A nanobody against azobenzene reductase

A phenylalanine on a loop of the target, azobenzene reductase from Bacillales, lies at the centre of the site considered here. It is flanked by two helices, one bearing a pair of arginines and the other presenting aliphatic side chains near the C-terminus. All structures and binding effects described are model predictions, and experiments might show something different.

Target sequence: MKVMVVAGSAREKSNTRGLAQTIKNHLEQLGVDVLFFDAGIHELPIYKGGTEAEHPNVMQLTRYAEEADAFFVCTPEYHSGMSGALKNAFDFLNGDYFRGKPAMIAAVGGGGKGGINALNDLRTVLRALYAFVLPEQYITDAVCYNDRCELVHEDSRTKLNDMAQQLVRVTEALGK

Starting nanobody sequence: EVQLVESGGGLVQAGGSLRLSCVASGITFDDYGMAWYRQPPGNERDWVATIIGDRIGYADSVKGRFTVSRDNAKNTLYLQMNSLEPEDTATYYCWDQYYEIWGQGTLVTVSS

Co-folded model of the target and the binder:
Amino acid sequence: MKVMVVAGSAREKSNTRGLAQTIKNHLEQLGVDVLFFDAGIHELPIYKGGTEAEHPNVMQLTRYAEEADAFFVCTPEYHSGMSGALKNAFDFLNGDYFRGKPAMIAAVGGGGKGGINALNDLRTVLRALYAFVLPEQYITDAVCYNDRCELVHEDSRTKLNDMAQQLVRVTEALGK
Amino acid sequence: EVQLVESGGGLVQAGGSLRLSCVASGITFDDYGMAWYRQPPGNERDWVATIIGDRIGYADSVKGRFTVSRDNAKNTLYLQMNSLEPEDTATYYCWDQYYEIWGQGTLVTVSS
């Protein structure tokens, strides 16, 4: 089983990467082959519908999305939406990469009620791409992370582990 | 005006069977999936089964006892529940991928 985990922040230091790394570690403990795409490491050109699609990082993005049996997508909340880097990554993809595949989503919010608008935005995009986005989702706050952007909040780690297990169960049960 | 309405819940003895229905309006089943979830008393909703096109997956706890089917002409999703156990006691919900909505739920009580 291959799961594509997406760290949707382009920032060099990011709590969103810490969130995605936590999910990657949980999935690897379950024996999953994780295809880790990091928007801050695998920089993409801006989508223009042209030859920029031949960029090596775009080809890696599309290869991971094609090979993945399921997805776990992480985003910060920027101005009530997903990050621009994450949206740009999706602009290179189409429904053939996602159709019939389950997906989980999680966000890093600014505290309080922050993060839900980014998840709603992400559901809208993934629905248009025909992903089966599971109803379970989670929002972490900045206080859940240490100075190295590692997720240290135990309740959040437990919930994300339960979500990783659920994604694997649904994906295995659907088969090939 | 999209709605999901579950029915067919009730009281049943352990070892018995029930068939749940989820009638959908304004939904096309083709490229989109649906799921059954259940919420035991005092607990969170648990995944039961998912159908996407002709692919069907079941939670381990119900595999072999529960069967999902759908009737596209009636716009209805079914859950056939056999060999029911007290641990199957829950409110059962259907969930739709495209509109991301829940039905109101139907209560299943399995007595020993």
């Amino acid at each position: 089983m291959k799961v594509m985990v997406v760290a949707g922040s382009a920032r060099e230091k990011s709590n969103t990467r810490g969130l995605a790394q936590t999910i990657k570690n949980h999935l690897e403990q379950l024996g999953v082959d994780v295809l880790f795409f990091d928007a801050g490491i695998h920089e993409l050109p801006i989508y223009k519908g042209g030859t920029e699609a031949e960029h090596p990082n775009v080809m890696q993005l599309t290869r991971y999305a094609e090979e993945a049996d399921a997805f776990f997508v992480c985003t910060p909340e920027y101005h009530s939406g997903m990050s621009g880097a994450l949206k740009n990554a999706f602009d290179f993809l189409n429904g053939d990469y996602f159709r019939g595949k389950p997906a989980m989503i999680a966000a890093v919010g600014g505290g309080g009620k922050g993060g839900i608008n980014a998840l709603n935005d992400l559901r809208t995009v993934l629905r248009a791409l025909y992903a089966f986005v599971l109803p379970e989702q989670y929002i972490t706050d900045a206080v859940c992370y240490n100075d190295r952007c590692e997720l240290v909040h135990e309740d959040s780690r437990t919930k994300l582990n339960d979500m990783a297990q659920q994604l694997v169960r649904v994906t295995e049960a659907l088969g090939k | 005006e999209v709605q999901l309405v579950e029915s067919g819940g009730g009281l049943v003895q352990a070892g018995g069977s029930l068939r749940l229905s989820c009638v959908a309006s304004g939904i096309t089943f083709d490229d989109y999936g649906m799921a059954w979830y259940r919420q035991p008393p005092g607990n969170e909703r648990d995944w039961v089964a998912t159908i996407i096109g002709d692919r069907i997956g079941y939670a381990d706890s119900v595999k072999g006892r529960f069967t999902v089917s759908r009737d596209n002409a009636k716009n209805t999703l079914y859950l056939q529940m056999n060999s029911l156990e007290p641990e199957d006691t829950a409110t059962y919900y259907c969930w739709d991928q495209y509109y991301e909505i829940w039905g109101q739920g139907t209560l299943v009580t399995v007595s020993s």

Residues are numbered sequentially along each chain, without an antibody numbering scheme. In the starting model, binder Thr50, Ile52, Trp95 and Gln97 surround target Phe132. The binder's third hypervariable loop (CDR3) reaches target Arg123 and Arg127, while its framework covers target Pro135, Glu136, Val170 and Ala173. Every mutation is made in the binder, on the best design so far, termed the current lead.

1. The first design changes isoleucine 52 to aspartate in CDR2, where the isoleucine rests against target Gly100, Phe132 and Leu174. Engineered into the starting design, the mutation is predicted to loosen binding greatly and is discarded. No reliable complex emerges, probably because burying a carboxylate against nonpolar groups strips away its water without supplying a partner.

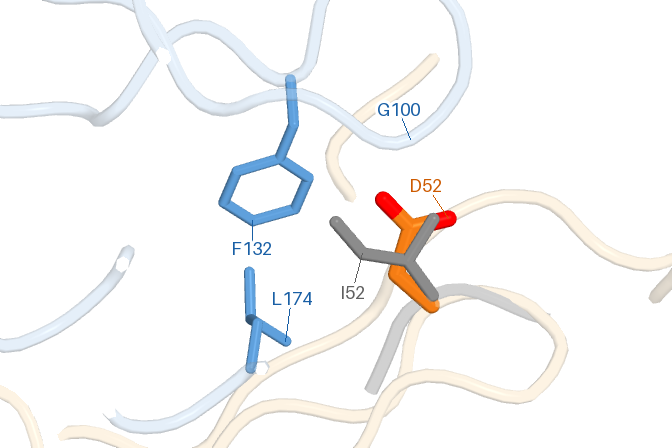
Isoleucine 52 to aspartate is overlaid on the earlier pose, with the old side chain gray, the new one orange, and target Gly100, Phe132 and Leu174 blue. Only one of the repeated predictions is pictured each time, with dashes for its possible hydrogen bonds; the text follows the consensus of the predictions, so the two can differ.

2. Glycine 57 to alanine and tyrosine 58 to serine alter CDR2 residues that graze target Ala173, the glycine also approaching Leu174. The pair is expected to render the binder less potent than the current lead, which is retained. Binder Ala57 now presses on both target residues and Trp95 gains target Leu134, but Thr50 loses target Leu174. The added methyl may disturb neighbouring packing, although the serine could also be responsible.

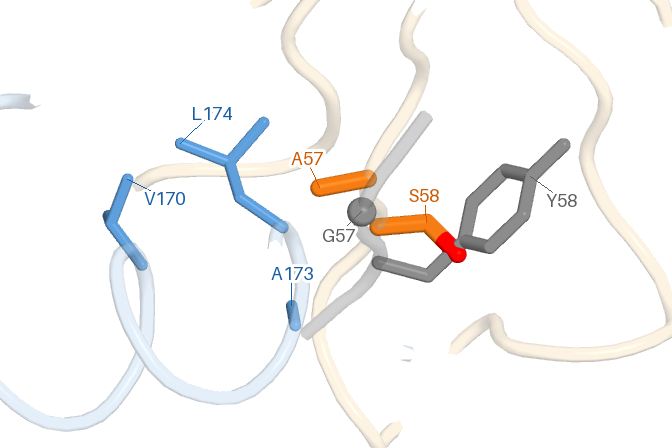
Glycine 57 to alanine and tyrosine 58 to serine appear with target Val170, Ala173 and Leu174.

3. Glycine 57 to leucine, beside target Ala173 and Leu174, is combined with tyrosine 98 to serine, which removes a CDR3 ring lying against target Arg127. This binder should, by prediction, bind far less avidly than the current lead and is set aside. Its placement is uncertain, and either crowding at the helix or loss of the ring could explain the result.

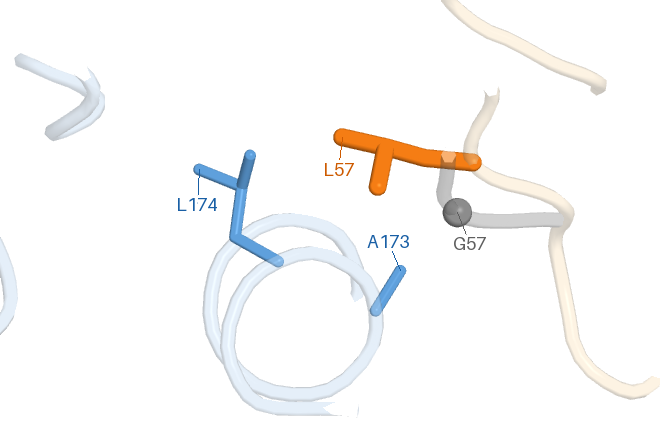
Glycine 57 to leucine is shown beside target Ala173 and Leu174.

4. Tyrosine 32 to glycine removes a CDR1 side chain that contacts target Tyr130. Incorporating it leaves predicted affinity about the same, and the current lead stands. Binder Gly32 makes no lasting contact, while Gln97 gains one with target Arg127. The aromatic contact therefore appears dispensable.

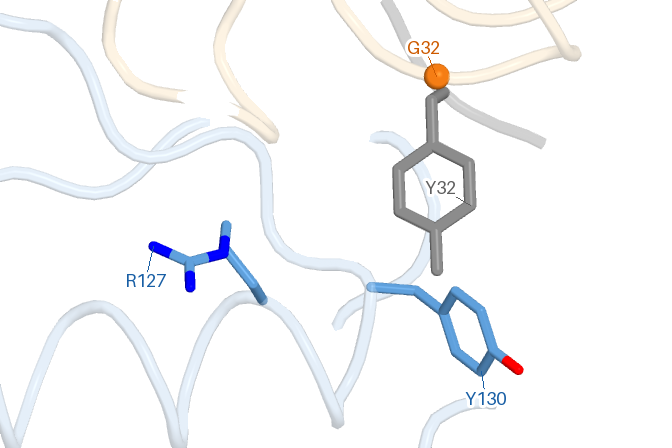
Tyrosine 32 to glycine is shown with target Arg127 and Tyr130.

5. Glutamine 97 to serine shortens a CDR3 residue that hydrogen-bonds to the backbone of target Tyr130 and Ala131 and touches Phe132. The computed outcome for engagement is an improvement, and this design becomes the current lead. Binder Ser97 keeps the phenylalanine contact but loses the hydrogen bonds. The contacts do not explain the gain, though a shorter side chain may fit with less strain.

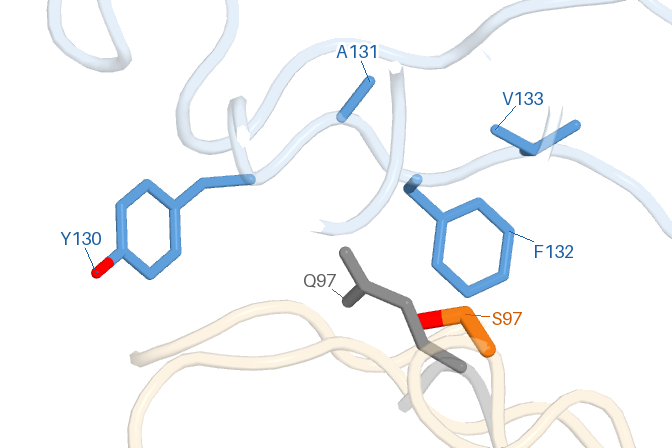
Glutamine 97 to serine appears against target Tyr130, Ala131, Phe132 and Val133.

6. This design combines threonine 50 to histidine, glycine 57 to valine, tryptophan 95 to valine and glutamate 100 to aspartate. On the target, the threonine contacts Phe132 and Leu174, the glycine skims Ala173 and Leu174, the tryptophan covers Pro135, and the glutamate forms a salt bridge with Arg123. In the model, the mutations render the binder far less sticky, and none is kept. No dependable arrangement is found, and added bulk in CDR2 cannot be separated from lost reach in CDR3 as a cause.

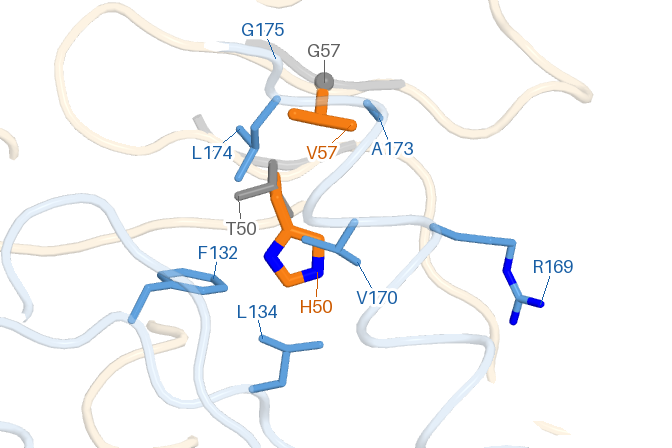
Threonine 50 to histidine and glycine 57 to valine are overlaid on the earlier pose near target Phe132, Val170, Ala173 and Leu174.

7. Glycine 33 to isoleucine adds a branched side chain where CDR1 lightly touches target Phe132. Engineered into the current lead, it sharply loosens modelled binding and is dropped. The binder cannot be placed with confidence, suggesting too little room here even for a hydrophobic group.

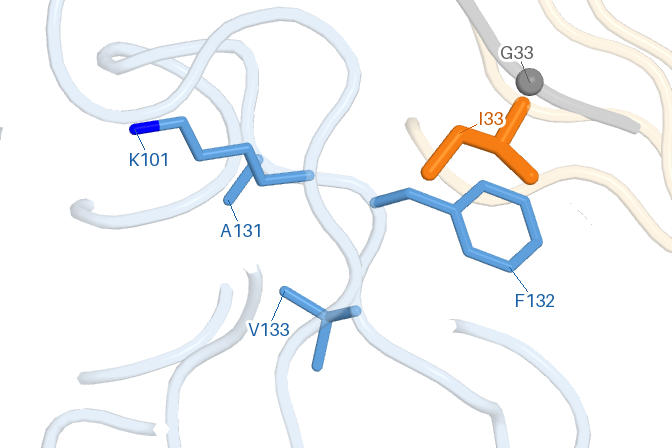
Glycine 33 to isoleucine is overlaid on the earlier pose near target Lys101, Ala131, Phe132 and Val133.

8. Glycine 33 to arginine puts a flexible, charged side chain at the same position beside target Phe132. It is predicted to render the binder much less potent, so the current lead remains. Again no credible complex forms. That two such different residues fare alike points to size, or to a backbone shape requiring glycine.

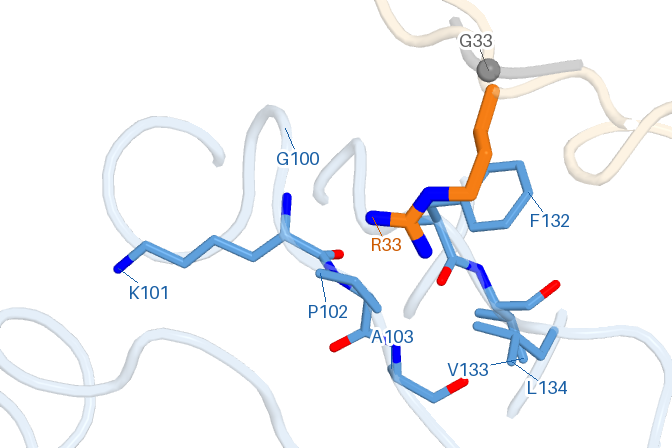
Glycine 33 to arginine is overlaid on the earlier pose among target Gly100, Lys101, Pro102 and Phe132.

9. Tyrosine 32 to valine accompanies glycine 33 to arginine, changing residues that meet target Tyr130 and brush Phe132, respectively. The binder is expected to bind far less avidly than the current lead and is not pursued. Its position is unresolved, and a smaller neighbour apparently does not make room for the arginine.

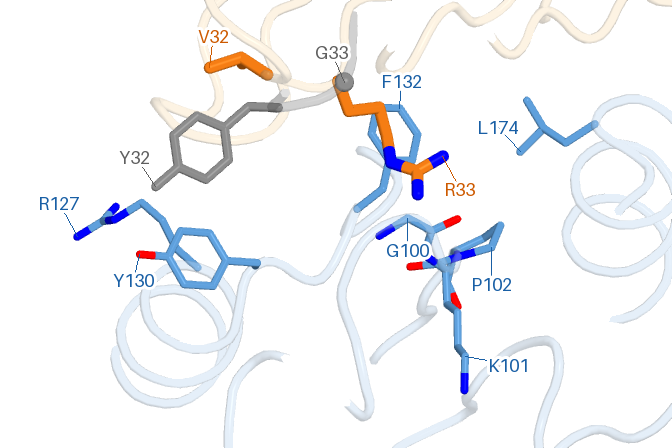
Tyrosine 32 to valine and glycine 33 to arginine are overlaid on the earlier pose near target Arg127, Tyr130 and Phe132.

10. Tyrosine 32 to phenylalanine, glycine 33 to glutamine, arginine 55 to isoleucine and glycine 57 to leucine are made together. The arginine hydrogen-bonds to the backbone of target Gly100 and Gly175 and leans on Leu174, while the other residues border target Tyr130, Phe132 and the C-terminal helix. Incorporating the set greatly reduces computed affinity, and it is rejected. No trustworthy pose results, plausibly because both glycines are replaced and the arginine's bonds are removed.

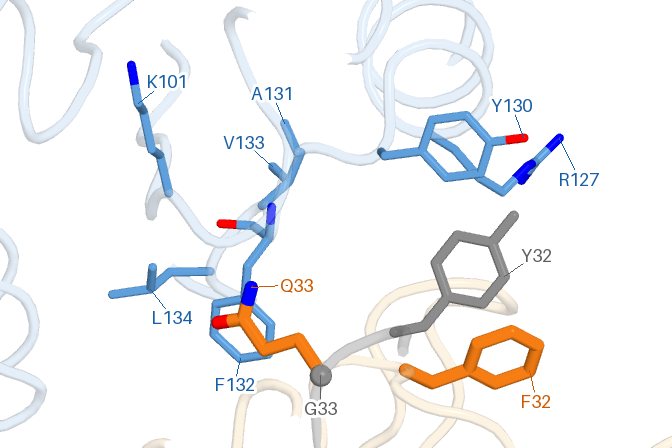
Glycine 33 to glutamine and tyrosine 32 to phenylalanine are overlaid on the earlier pose near target Tyr130, Ala131 and Phe132.

11. Tyrosine 98 to valine and glutamate 100 to tyrosine replace the CDR3 ring on target Arg127 and the salt bridge to target Arg123. The predicted outcome is improved engagement, and both enter the current lead. Binder Val98 hydrogen-bonds through its backbone to target Arg127. Binder Tyr100 bonds to the backbone of target Arg123 and lies against Arg123, Arg127 and Val133. Broad aromatic packing may suit these arginines better than an exposed charge pair, though neither mutation is tested alone.

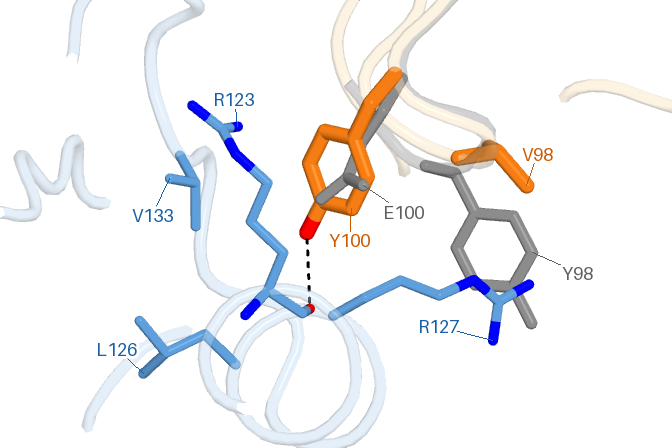
Tyrosine 98 to valine and glutamate 100 to tyrosine appear with target Arg123, Leu126, Arg127 and Val133.

12. Tyrosine 32 to phenylalanine removes the hydroxyl from a ring now touching target Arg127 and Tyr130, and isoleucine 56 to leucine reshapes a CDR2 residue at the fringe of target Ala173 and Leu174. Together they render the binder less sticky in the model and are not retained. Binder Phe32 keeps only target Tyr130, and Leu56 remains peripheral. The lost arginine contact may matter, but the earlier tolerance of glycine at binder position 32 leaves this doubtful.

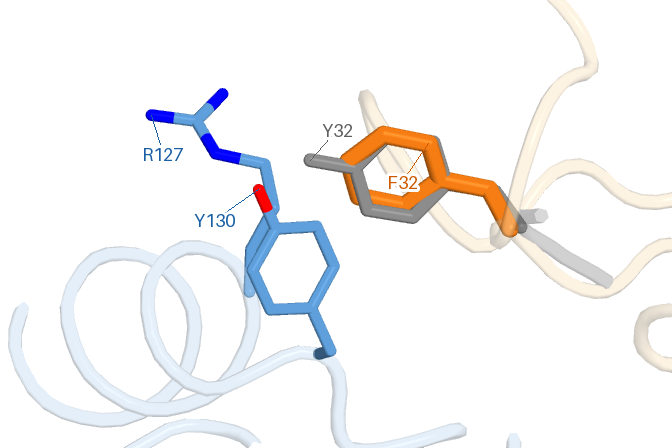
Tyrosine 32 to phenylalanine is shown with target Arg127 and Tyr130.

13. Threonine 28 to aspartate and tyrosine 32 to glycine in CDR1 join isoleucine 52 to leucine and isoleucine 56 to threonine in CDR2. Beforehand, binder Thr28 has no stable contact, Tyr32 meets target Arg127 and Tyr130, Ile52 meets target Gly100 and Phe132, and Ile56 skirts the C-terminal helix. Engineered into the current lead, the mutations tighten predicted binding, and all are carried forward. Binder Leu52 adds target Leu174, whereas the other new residues make little or no contact. Binder Val98 settles against target Arg127, and Tyr100 moves its hydrogen bond to the backbone of target Pro135, packing there and leaving Arg127 and Val133. The leucine may fill the nonpolar patch better, but its contribution is not isolated.

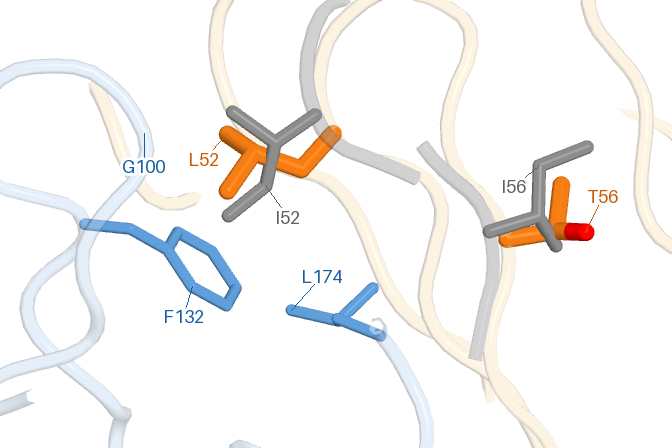
Isoleucine 52 to leucine and isoleucine 56 to threonine appear with target Gly100, Phe132 and Leu174.

14. Valine 98 to arginine changes a residue that both packs against and hydrogen-bonds to target Arg127. It is expected to render the binder less potent than the current lead and is discarded. The backbone bond survives, but the packing disappears, and binder Tyr100 loses its hold on target Pro135. Repulsion between the arginines is a plausible cause.

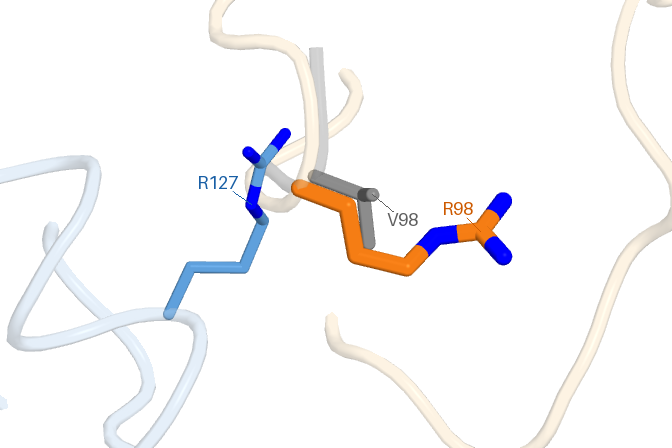
Valine 98 to arginine is shown beside target Arg127.

15. This design makes aspartate 54 to tyrosine, threonine 56 to asparagine, tyrosine 58 to isoleucine and tyrosine 100 to proline. The CDR2 residues only brush the target around Ala173, Leu174 and Lys176, whereas binder Tyr100 engages target Arg123 and Pro135. The variant is predicted to bind far less avidly than the current lead, which stays. Binder Tyr54 has no stable contact, Asn56 and Ile58 stay marginal, and Pro100 retains only target Arg123. Losing the packing and hydrogen bond at target Pro135 may contribute, although the causes cannot be separated.

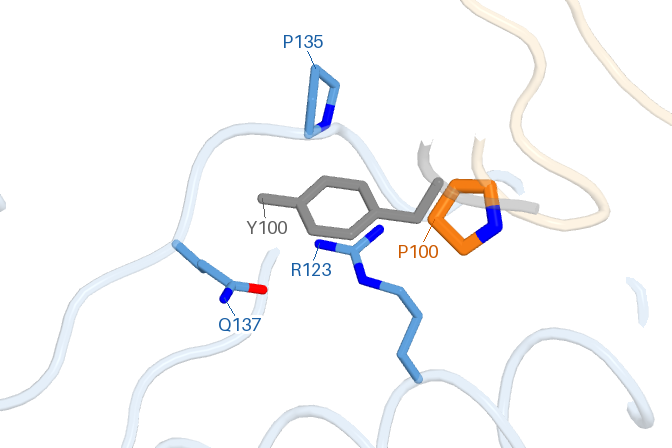
Tyrosine 100 to proline is shown with target Arg123, Pro135 and Gln137.

16. Glycine 57 to proline constrains the CDR2 backbone where it passes target Ala173 and Leu174. Incorporating it greatly reduces modelled affinity, and the glycine is kept. Binder Pro57 contacts both residues, but Thr50 loses target Leu174, and Arg55 shifts a backbone hydrogen bond from target Gly175 to Leu174. The threonine loses the same contact in the design containing Ala57, suggesting that a side chain here disrupts the fit against the helix.

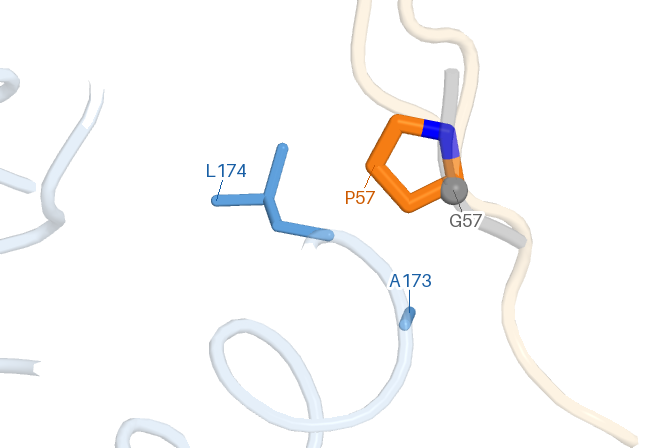
Glycine 57 to proline is shown beside target Ala173 and Leu174.

17. Threonine 56 to lysine introduces a charge at a position in only glancing contact with target Ala173 and Leu174. The computed outcome for engagement is essentially no change, and the current lead stands. The lysine is equally peripheral and probably points toward solvent.

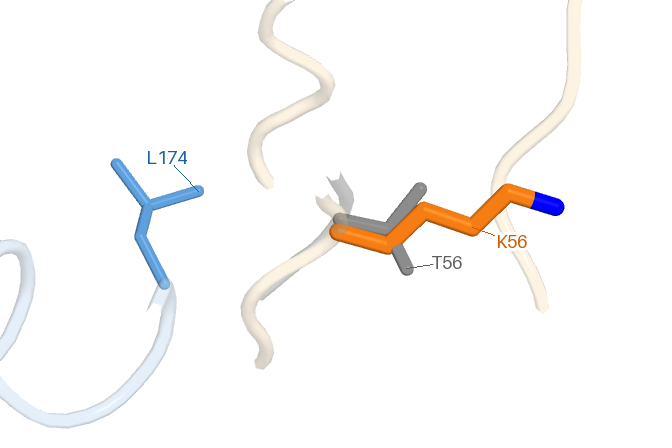
Threonine 56 to lysine is shown near target Leu174.

18. Glycine 33 to isoleucine is paired with threonine 50 to isoleucine, where the glycine grazes target Phe132 and the threonine rests on target Phe132 and Leu174. In the model, the pair renders the binder much less sticky and is rejected. No convincing complex remains. Since binder Ile33 has this effect alone, the design reveals little about position 50.

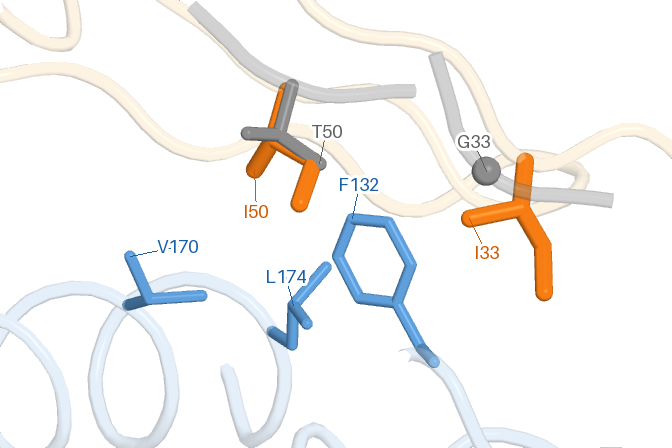
Glycine 33 to isoleucine and threonine 50 to isoleucine appear with target Phe132, Val170 and Leu174.

The best design overall is design 13, which is predicted to bind far better than the starting nanobody, with a confidently modelled interface. It carries Asp28, Gly32, Leu52, Thr56, Ser97, Val98 and Tyr100.

Final nanobody sequence: EVQLVESGGGLVQAGGSLRLSCVASGIDFDDGGMAWYRQPPGNERDWVATILGDRTGYADSVKGRFTVSRDNAKNTLYLQMNSLEPEDTATYYCWDSVYYIWGQGTLVTVSS

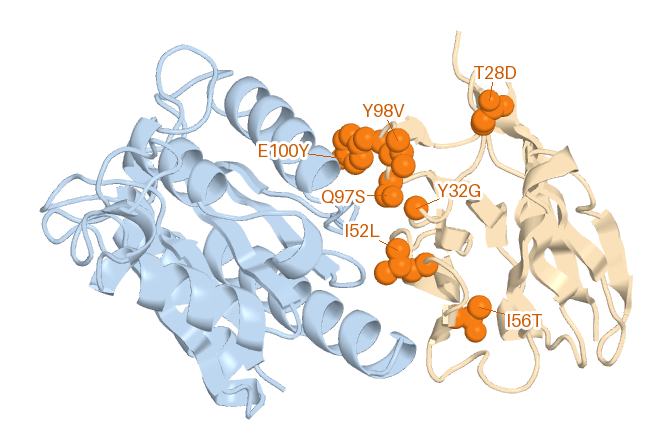
The whole final complex shows the target in pale blue and the binder in pale orange, with side chains that differ from the start as orange spheres.

The predictions favour a closely fitted, largely nonpolar cover for target Phe132 and Leu174, supplied by binder Thr50, an aliphatic residue at 52, Trp95 and a small Ser97. Near target Arg123 and Arg127, they favour a compact, uncharged residue at binder position 98 together with a tyrosine at 100 that can both pack and hydrogen-bond to the target backbone. Binder Arg55 adds bonds to the backbone of target Gly100 and Gly175. The framework aromatics Tyr37 and Trp102 cover target Pro135, and binder Trp47 lies along the C-terminal helix, although their importance is untested.

Binder positions 32 and 56 appear more permissive, tolerating glycine and lysine respectively. The predictions argue against replacing binder Gly33 or Gly57, burying an acid at position 52, or placing a positive charge at position 98. On this target, added contacts do not by themselves improve predicted binding, and seem useful only where the surrounding fit can accommodate them.